# Design review: a nanobody against acyl-CoA-binding protein

The starting design is a nanobody that lays its CDR3 loop across a largely helical face of acyl-CoA-binding protein. All structures and outcomes here are computed, and none is measured.

Target: MSDLKTQFDEAVNYIQTAEGDFKPSNELKLEFYALYKQATEGDVSGKKPGMLDVVGRAKYNAWEEKKGMSSEDAMQKYIDKLESLKQG

Starting design: QVQLQESGGGLVQPGGSLRLSCAASGLTFSEYYASWYRQAPGKERELVATTNPSGSVTQYADSVKGRFTISRDNAKNTVSLQMNSLKPEDTAVYYCNLNNFLLASDGGYWGQGTQVTVSS

This is the structural model for those sequences.
Amino acid sequence: MSDLKTQFDEAVNYIQTAEGDFKPSNELKLEFYALYKQATEGDVSGKKPGMLDVVGRAKYNAWEEKKGMSSEDAMQKYIDKLESLKQG
Amino acid sequence: QVQLQESGGGLVQPGGSLRLSCAASGLTFSEYYASWYRQAPGKERELVATTNPSGSVTQYADSVKGRFTISRDNAKNTVSLQMNSLKPEDTAVYYCNLNNFLLASDGGYWGQGTQVTVSS
């Protein structure tokens, strides 16, 4: 639990502070966002954003696709996804 | 640290114009969707105008279409809202918003807001 949480926090920091070297596609960015939200807040909640809010709607939909995944599984998948990208 | 600072609000008569500006720091501005929202007292915050990272695509709420123009200057890290033909119903606090697909927060970064009052 604490090792997983520590590794997760480090992975999140790496992704959120990467400058210029880490350029994921929008789809991959949404995957990281959705896993983060599932890990930290659980199943999708709140009002679905309106149609003009392109980013917000994409985030909501990506998070919704993770519904049912446990916090621990989401953390592990986040870490694994980052590691696979470092391998190329 | 990320900072968004709005300016340009004030009191104006109906039919008048204002230009709002939002200066951003602490982030790579050109990677963000930029938007203006507004909130009148007792009402929910609403999206007014939004533009993609390059500024090549803009979209507007129906209530402001033809009167407001969003623009951005990625070299100066600013997004602006030119507001023409102002009406009393445009009275609100206007907020600058930056968001992208990666941000952990659902709604991204918000400024503190600037008051626009349209009254005779």
């Amino acid at each position: 639990m604490s090792d997983l949480k520590t590794q997760f926090d480090e992975a999140v920091n790496y992704i959120q502070t990467a400058e210029g070297d880490f350029k994921p596609s929008n789809e991959l960015k949404l995957e990281f966002y959705a896993l983060y939200k599932q890990a930290t807040e659980g199943d999708v909640s709140g009002k679905k954003p309106g149609m003009l809010d392109v980013v917000g709607r994409a985030k909501y939909n990506a998070w919704e696709e993770k519904k049912g995944m446990s916090s621990e599984d989401a953390m592990q998948k986040y870490i694994d996804k980052l590691e696979s990208l470092k391998q190329g | 640290q990320v900072q968004l600072q709005e300016s340009g609000g004030g009191l104006v008569q109906p039919g008048g114009s204002l230009r709002l500006s939002c200066a951003a720091s602490g982030l790579t501005f050109s990677e963000y969707y930029a938007s203006w929202y507004r909130q009148a007292p007792g009402k929910e915050r609403e999206l007014v105008a939004t533009t993609n990272p390059s500024g090549s695509v803009t979209q507007y709420a129906d209530s402001v279409k033809g009167r407001f123009t969003i623009s951005r200057d990625n070299a100066k890290n600013t997004v602006s809202l030119q507001m023409n033909s102002l009406k009393p119903e445009d009275t609100a606090v206007y907020y600058c918003n930056l968001n992208n697909f990666l941000l952990a927060s659902d709604g991204g970064y918000w400024g503190q807001g600037t008051q626009v009052t349209v009254s005779s």

Numbering is sequential along each chain, with no antibody scheme. The binder's Phe101, Leu102 and Ala104 rest against the target, while the backbone at 100, 103 and 105 hydrogen-bonds to target Lys59. Outside CDR3, binder Glu44 pairs with target Lys47, and binder Leu47 covers target Leu52 and Asp53. All substitutions are in the binder.

## Q59L/N100R

Binder Gln59 touches target Leu52, and Asn100 bonds through its backbone to target Lys59. Once Q59L/N100R is made, the predicted interaction is severely undermined. No reliable pose emerges. Arginine may be unwelcome among the target's lysines, but neither substitution is isolated.

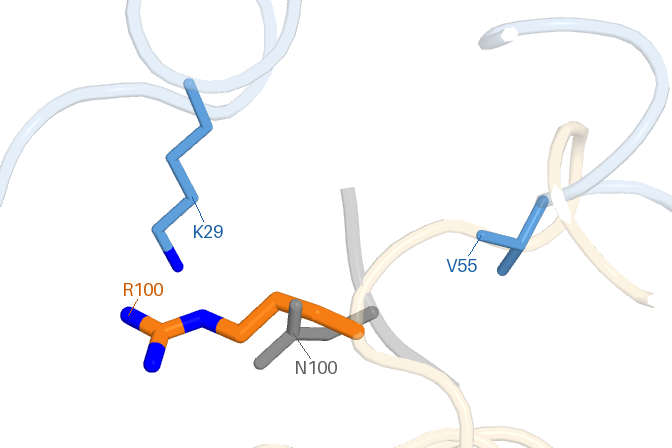
N100R overlaid on the earlier pose, with the old side chain gray, the new orange, and target Lys29 and Val55 blue. In every panel, a dashed line is a polar contact in that particular model; the text follows the consensus of the predictions, so the two can differ.

## D106A

Binder Asp106 hydrogen-bonds to target Tyr33 and forms a salt bridge with target Lys37. With D106A present, the binder's hold is expected to loosen greatly. Its placement becomes uncertain, plausibly because a methyl group offers these polar partners nothing.

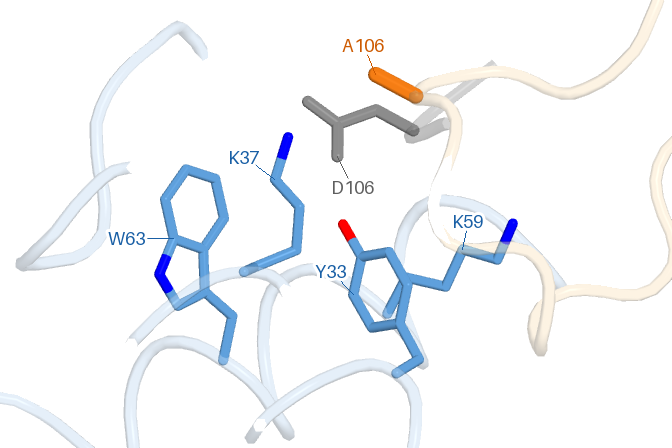
D106A overlaid on the earlier pose, near target Tyr33 and Lys37.

## E31D/S105I

Binder Glu31 has no steady contact, while the Ser105 backbone bonds to target Lys59. Here E31D/S105I sharply lowers predicted binding, leaving no dependable pose. Crowding by the branched isoleucine is one possible cause.

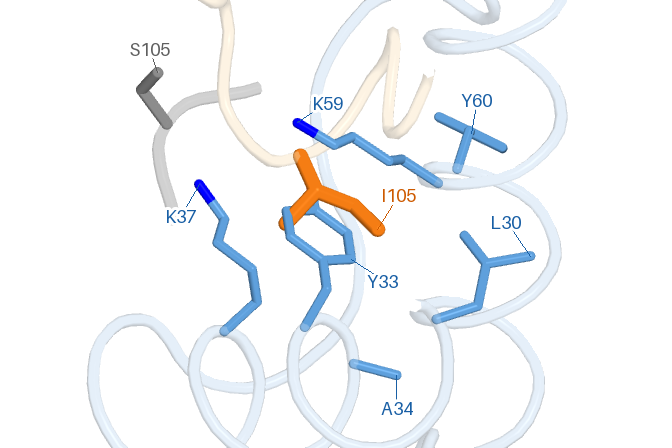
S105I overlaid on the earlier pose, near target Tyr33 and Lys59.

## F101W/L103P

Binder Phe101 lies against target Asn26, Lys29, Leu30, Val55 and Ala58, and the Leu103 backbone bonds to target Lys59. The F101W/L103P mutant is predicted to lose much affinity. Its pose is unresolved; tryptophan's bulk or proline's backbone restriction could be responsible.

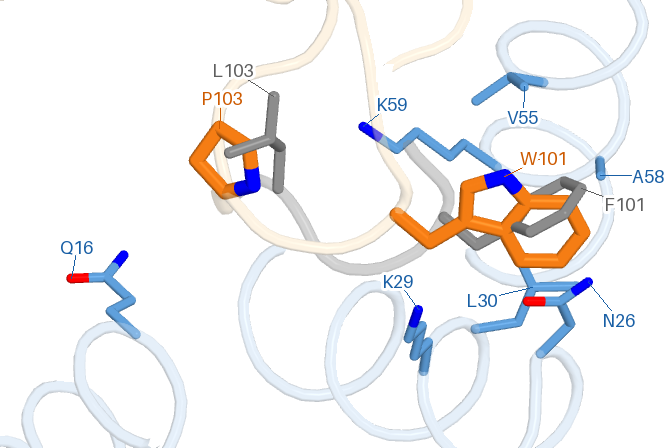
F101W/L103P with target Leu30, Val55 and Lys59.

## Y33Q/D106Y

The binder's Tyr33, in CDR1, touches target Val55, while Asp106 engages the target's own Tyr33 and Lys37. Computed binding after Y33Q/D106Y is far worse than that of the running best. Without a trustworthy pose, lost packing at 33 and crowding at 106 remain conjectures.

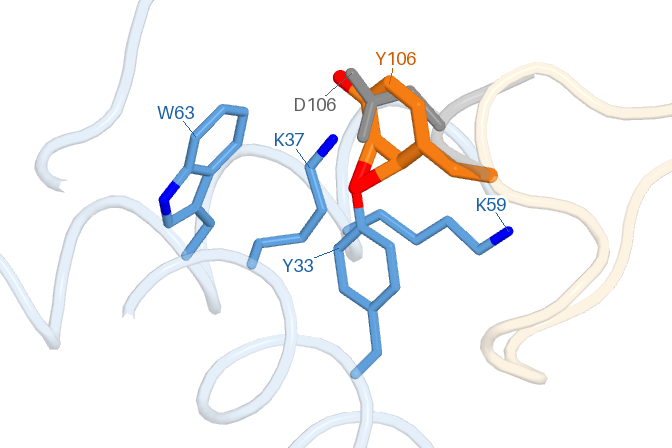
D106Y with target Tyr33, Lys37 and Trp63.

## N100S

Binder Asn100 holds target Lys59 through its backbone. Grafting N100S onto the running best loosens its modelled grip. Serine keeps that bond, but binder Asp106 now lies near target Glu41, suggesting a loop shift that brings like charges together.

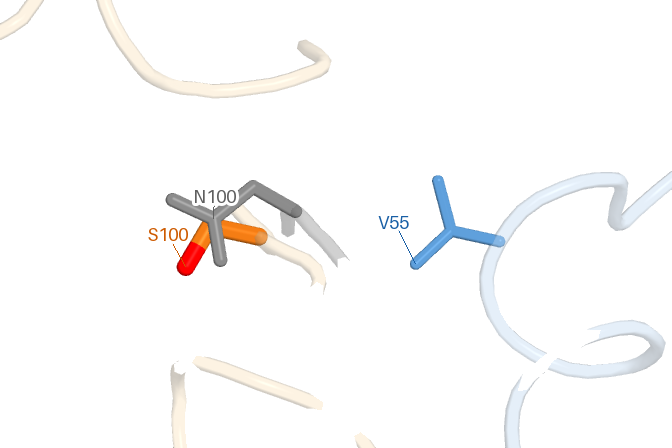
N100S beside target Val55.

## D106S

This mutant puts serine in place of binder Asp106, the partner of target Tyr33 and Lys37. Once D106S is made, the predicted interaction is strengthened, and the mutant becomes the running best. Serine only grazes target Tyr33, Lys37 and Lys59, and binder Phe101 loses contact with target Lys29, so the contacts do not explain the gain. Given alanine's result, a small polar group may matter more than charge.

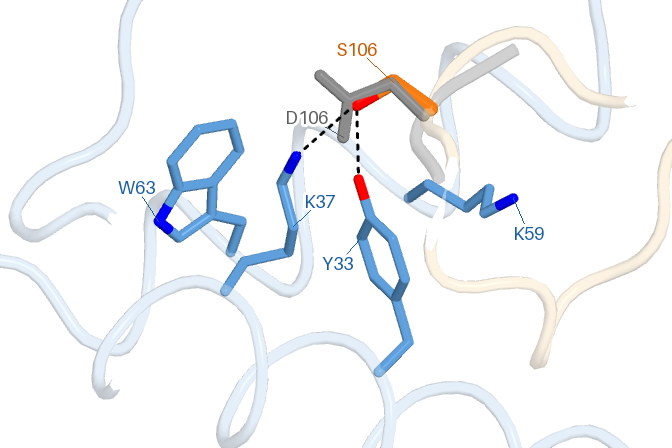
D106S with target Tyr33, Lys37 and Lys59.

## L102N/L103N

Binder Leu102 rests on target Ile15 and Lys29, and Leu103 makes a backbone bond to target Lys59. With L102N/L103N present, the hold is expected to loosen greatly. Asn102 keeps only target Lys29 and Asn103 loses the bond, although Phe101 regains target Lys29. Both losses could contribute.

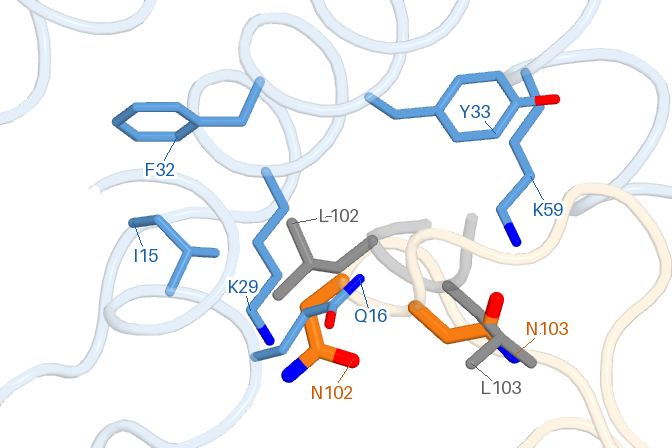
L102N/L103N with target Ile15, Lys29 and Lys59.

## F101Y/A104L

Binder Phe101 touches target Asn26, Leu30, Val55 and Ala58, and Ala104 meets target Tyr36. Here F101Y/A104L lowers predicted binding steeply. The complex is too uncertain to show which enlarged side chain is responsible.

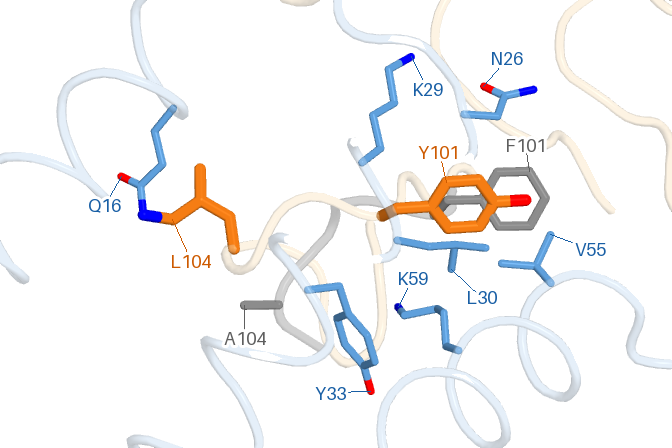
F101Y/A104L with target Gln16, Leu30 and Val55.

## Y33W/L102D

Binder Tyr33 now covers target Val54 and Val55, while Leu102 contacts target Ile15 and Lys29. The Y33W/L102D mutant is predicted to lose affinity heavily. Tryptophan keeps both valines, but aspartate hardly reaches the target, and binder Leu103 trades its bond to target Lys59 for contact with Ile15. This suggests, without isolating it, a cost for replacing nonpolar packing with charge at 102.

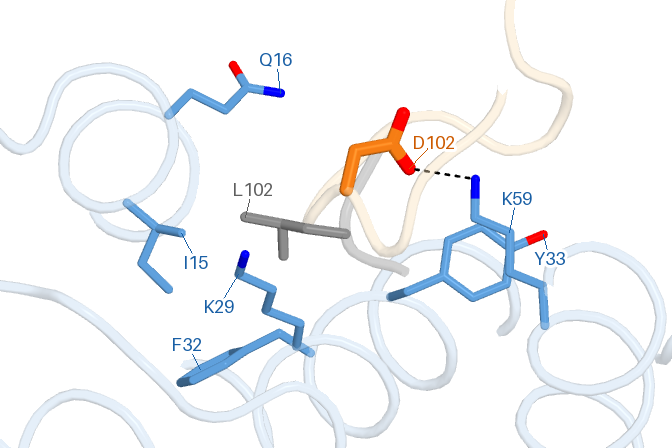
L102D with target Ile15, Lys29 and Lys59.

## L102N

Binder Leu102, against target Ile15 and Lys29, now changes alone. Computed binding after L102N is far worse than that of the running best. Asparagine keeps target Lys29, which binder Phe101 also regains, but loses target Ile15. That missing hydrophobic contact is the likely cost.

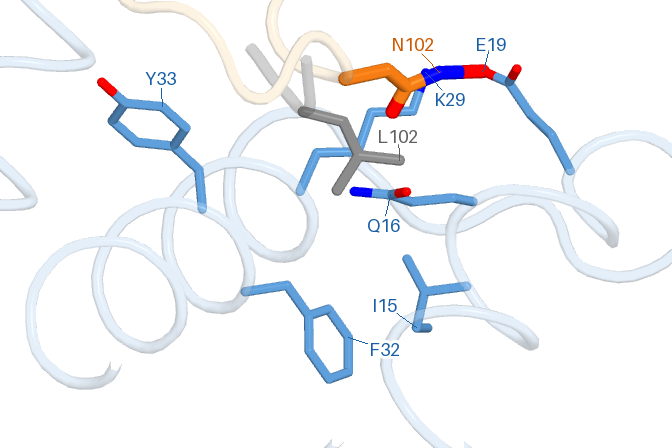
L102N with target Ile15, Gln16 and Lys29.

## N99S/L102Y

Binder Asn99 touches target Val55 and hydrogen-bonds to Lys59, while binder Leu102 meets target Ile15 and Lys29. Grafting N99S/L102Y onto the running best greatly loosens its modelled grip. No clear pose remains; serine may be too short for the bond, or tyrosine too large.

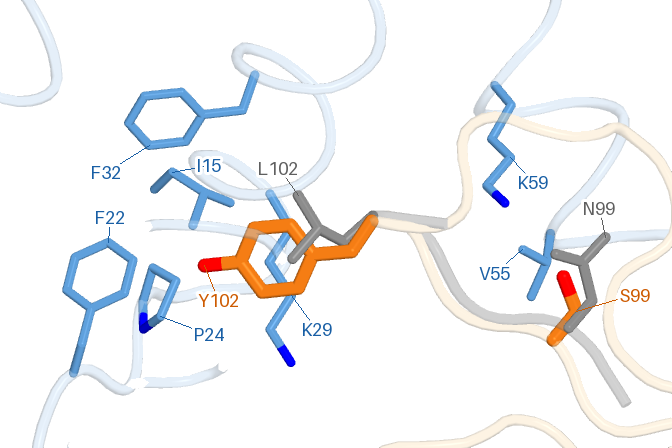
N99S/L102Y with target Ile15, Val55 and Lys59.

## F101Y

This substitution adds a hydroxyl to binder Phe101, beside target Leu30, Val55 and Ala58. Once F101Y is made, the predicted interaction is severely undermined, and the pose is unsettled. A hydroxyl may be costly to bury in this mostly nonpolar patch, which could also account for F101Y/A104L.

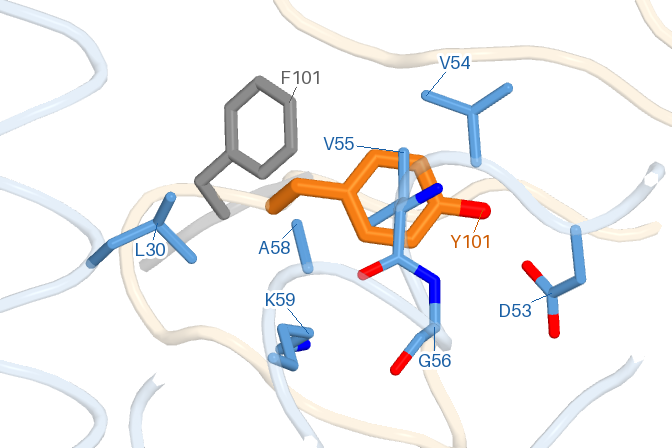
F101Y overlaid on the earlier pose, near target Leu30, Val55 and Ala58.

## Y33N/S106T

Binder Tyr33 covers target Val54 and Val55, and Ser106 brushes target Tyr33, Lys37 and Lys59. With Y33N/S106T present, the hold is expected to weaken sharply. The binder cannot be placed reliably. Losing the ring over the valines may matter, as may threonine's extra methyl.

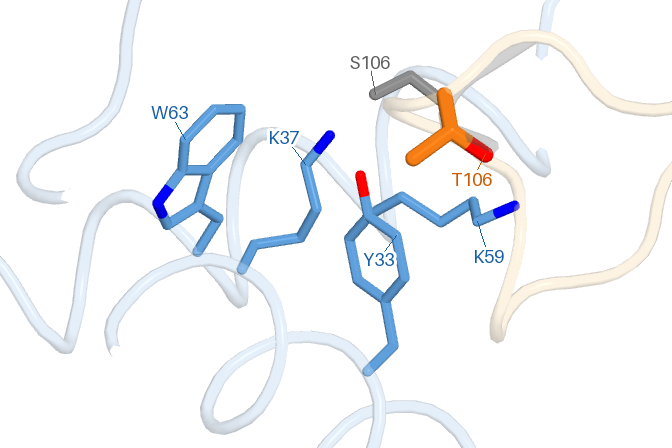
S106T overlaid on the earlier pose, near target Tyr33 and Lys37.

## N100D/F101Y

The binder's Asn100 backbone bonds to target Lys59, and Phe101 occupies the patch around target Leu30. Here N100D/F101Y greatly lowers predicted binding and gives no credible pose. F101Y does this alone, so the aspartate's effect is unknown.

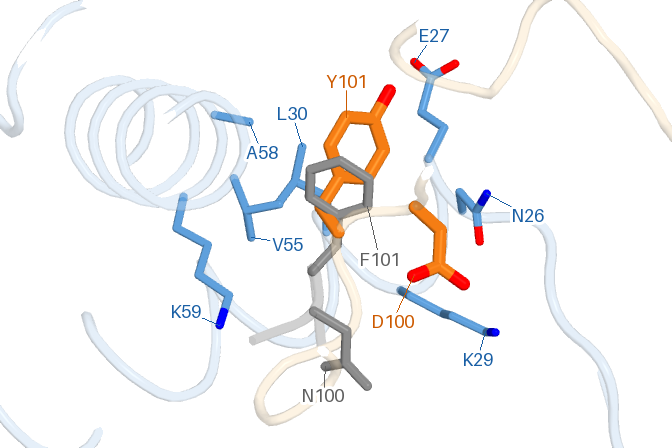
N100D/F101Y with target Asn26, Leu30 and Lys59.

## N99D/S106A

Binder Asn99 engages target Val55 and Lys59, while Ser106 lightly touches target Tyr33, Lys37 and Lys59. The N99D/S106A mutant is predicted to lose much affinity. Its pose is indeterminate. The result echoes the earlier alanine at 106, though the new charge at 99 may contribute.

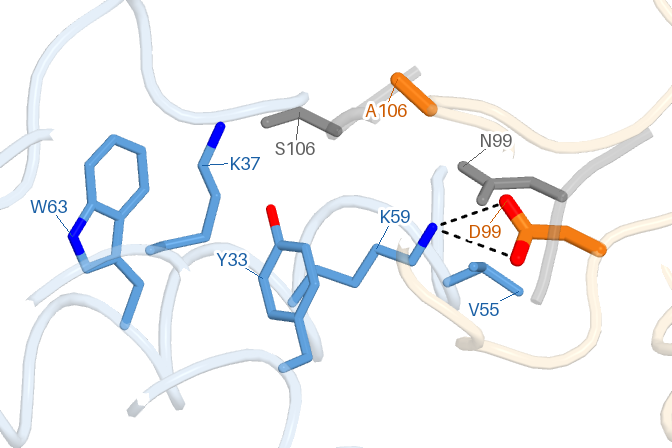
N99D/S106A with target Lys37, Val55 and Lys59.

## F101P

Proline replaces the binder ring that spans target Asn26, Leu30, Val55 and Ala58. Computed binding after F101P is far worse than that of the running best. No convincing pose forms, perhaps because proline both shortens the side chain's reach and constrains the loop.

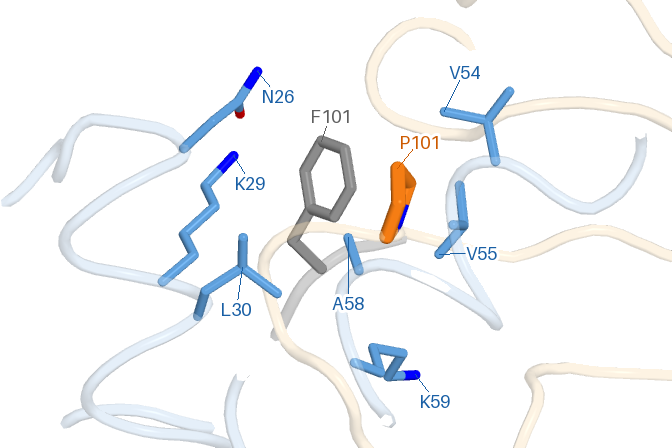
F101P overlaid on the earlier pose, near target Asn26, Leu30 and Val55.

## L102N/A104L

Binder Leu102 touches target Ile15 and Lys29, and Ala104 touches target Tyr36. Grafting L102N/A104L onto the running best improves its modelled grip, and both substitutions are carried forward with D106S. Asn102 keeps target Lys29 and bonds through its backbone to target Gln16, Leu104 spans target Gln16 and Tyr36, and Phe101 regains target Lys29. Since L102N alone fares far worse, A104L makes the difference in this background, probably by supplying new packing that offsets the loss of target Ile15.

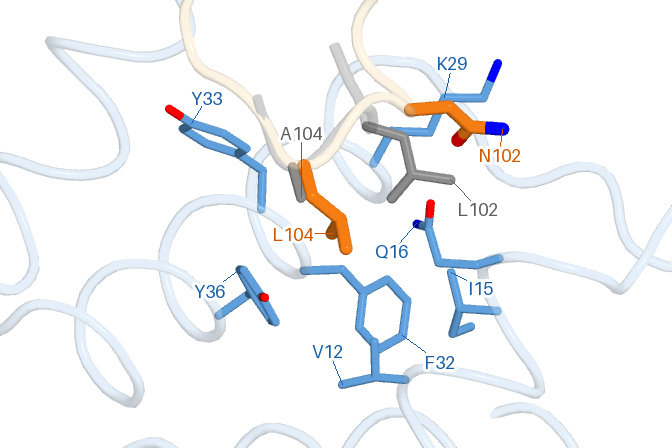
L102N/A104L with target Gln16, Lys29 and Tyr36.

## F101L/L103V

Binder Phe101 contacts target Asn26, Lys29, Leu30, Val55 and Ala58, and the Leu103 backbone bonds to target Lys59. Once F101L/L103V is made, the predicted interaction is strengthened, giving a new running best. Leu101 keeps target Asn26, Lys29 and Leu30, Val103 keeps the backbone bond, and binder Tyr33 loses target Val54. The contacts do not explain the gain. Smaller nonpolar side chains may seat the loop more easily, but neither can be credited alone.

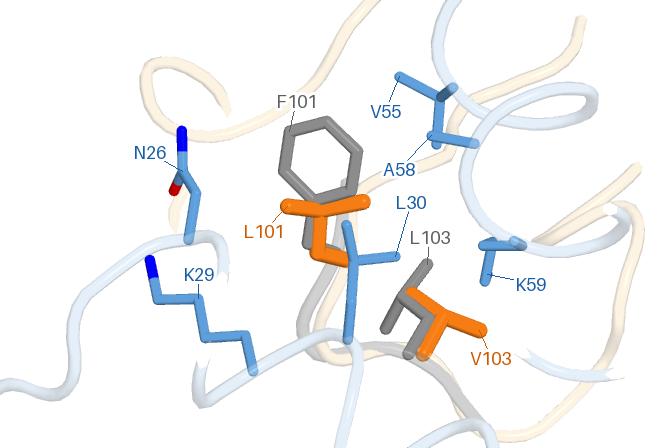
F101L/L103V with target Asn26, Lys29, Leu30 and Lys59.

## F101L/L102N/L103V/A104L/D106S

The best design overall: QVQLQESGGGLVQPGGSLRLSCAASGLTFSEYYASWYRQAPGKERELVATTNPSGSVTQYADSVKGRFTISRDNAKNTVSLQMNSLKPEDTAVYYCNLNNLNVLSSGGYWGQGTQVTVSS

It is predicted to bind far better than the start, with a confidently modelled interface. In this complex, binder Ser106 hydrogen-bonds to target Tyr33 and Lys37, and binder Tyr37 to target Asp53.

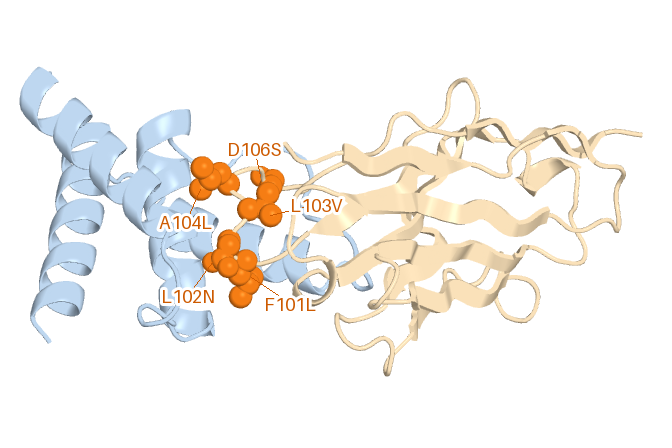
The final complex, with the target pale blue, the binder pale orange and the substituted side chains as orange spheres.

The predictions favor a CDR3 that surrounds target Lys59 with hydrogen bonds from binder Asn99 and the backbone at 100, 103 and 105. Binder Tyr33, Leu47 and Gln59 supply packing around target Leu52 to Val55, and binder Glu44 adds a salt bridge. Within the loop, they favor asparagine at 100, nonpolar side chains at 101 and 103, and a small polar serine at 106. Position 102 prefers leucine when 104 is alanine, but accepts asparagine alongside Leu104.

They argue against serine at 100, tyrosine or proline at 101, and alanine at 106. New charges at 99, 100 or 102 and replacements of binder Tyr33 also deserve caution, though that evidence comes only from paired substitutions.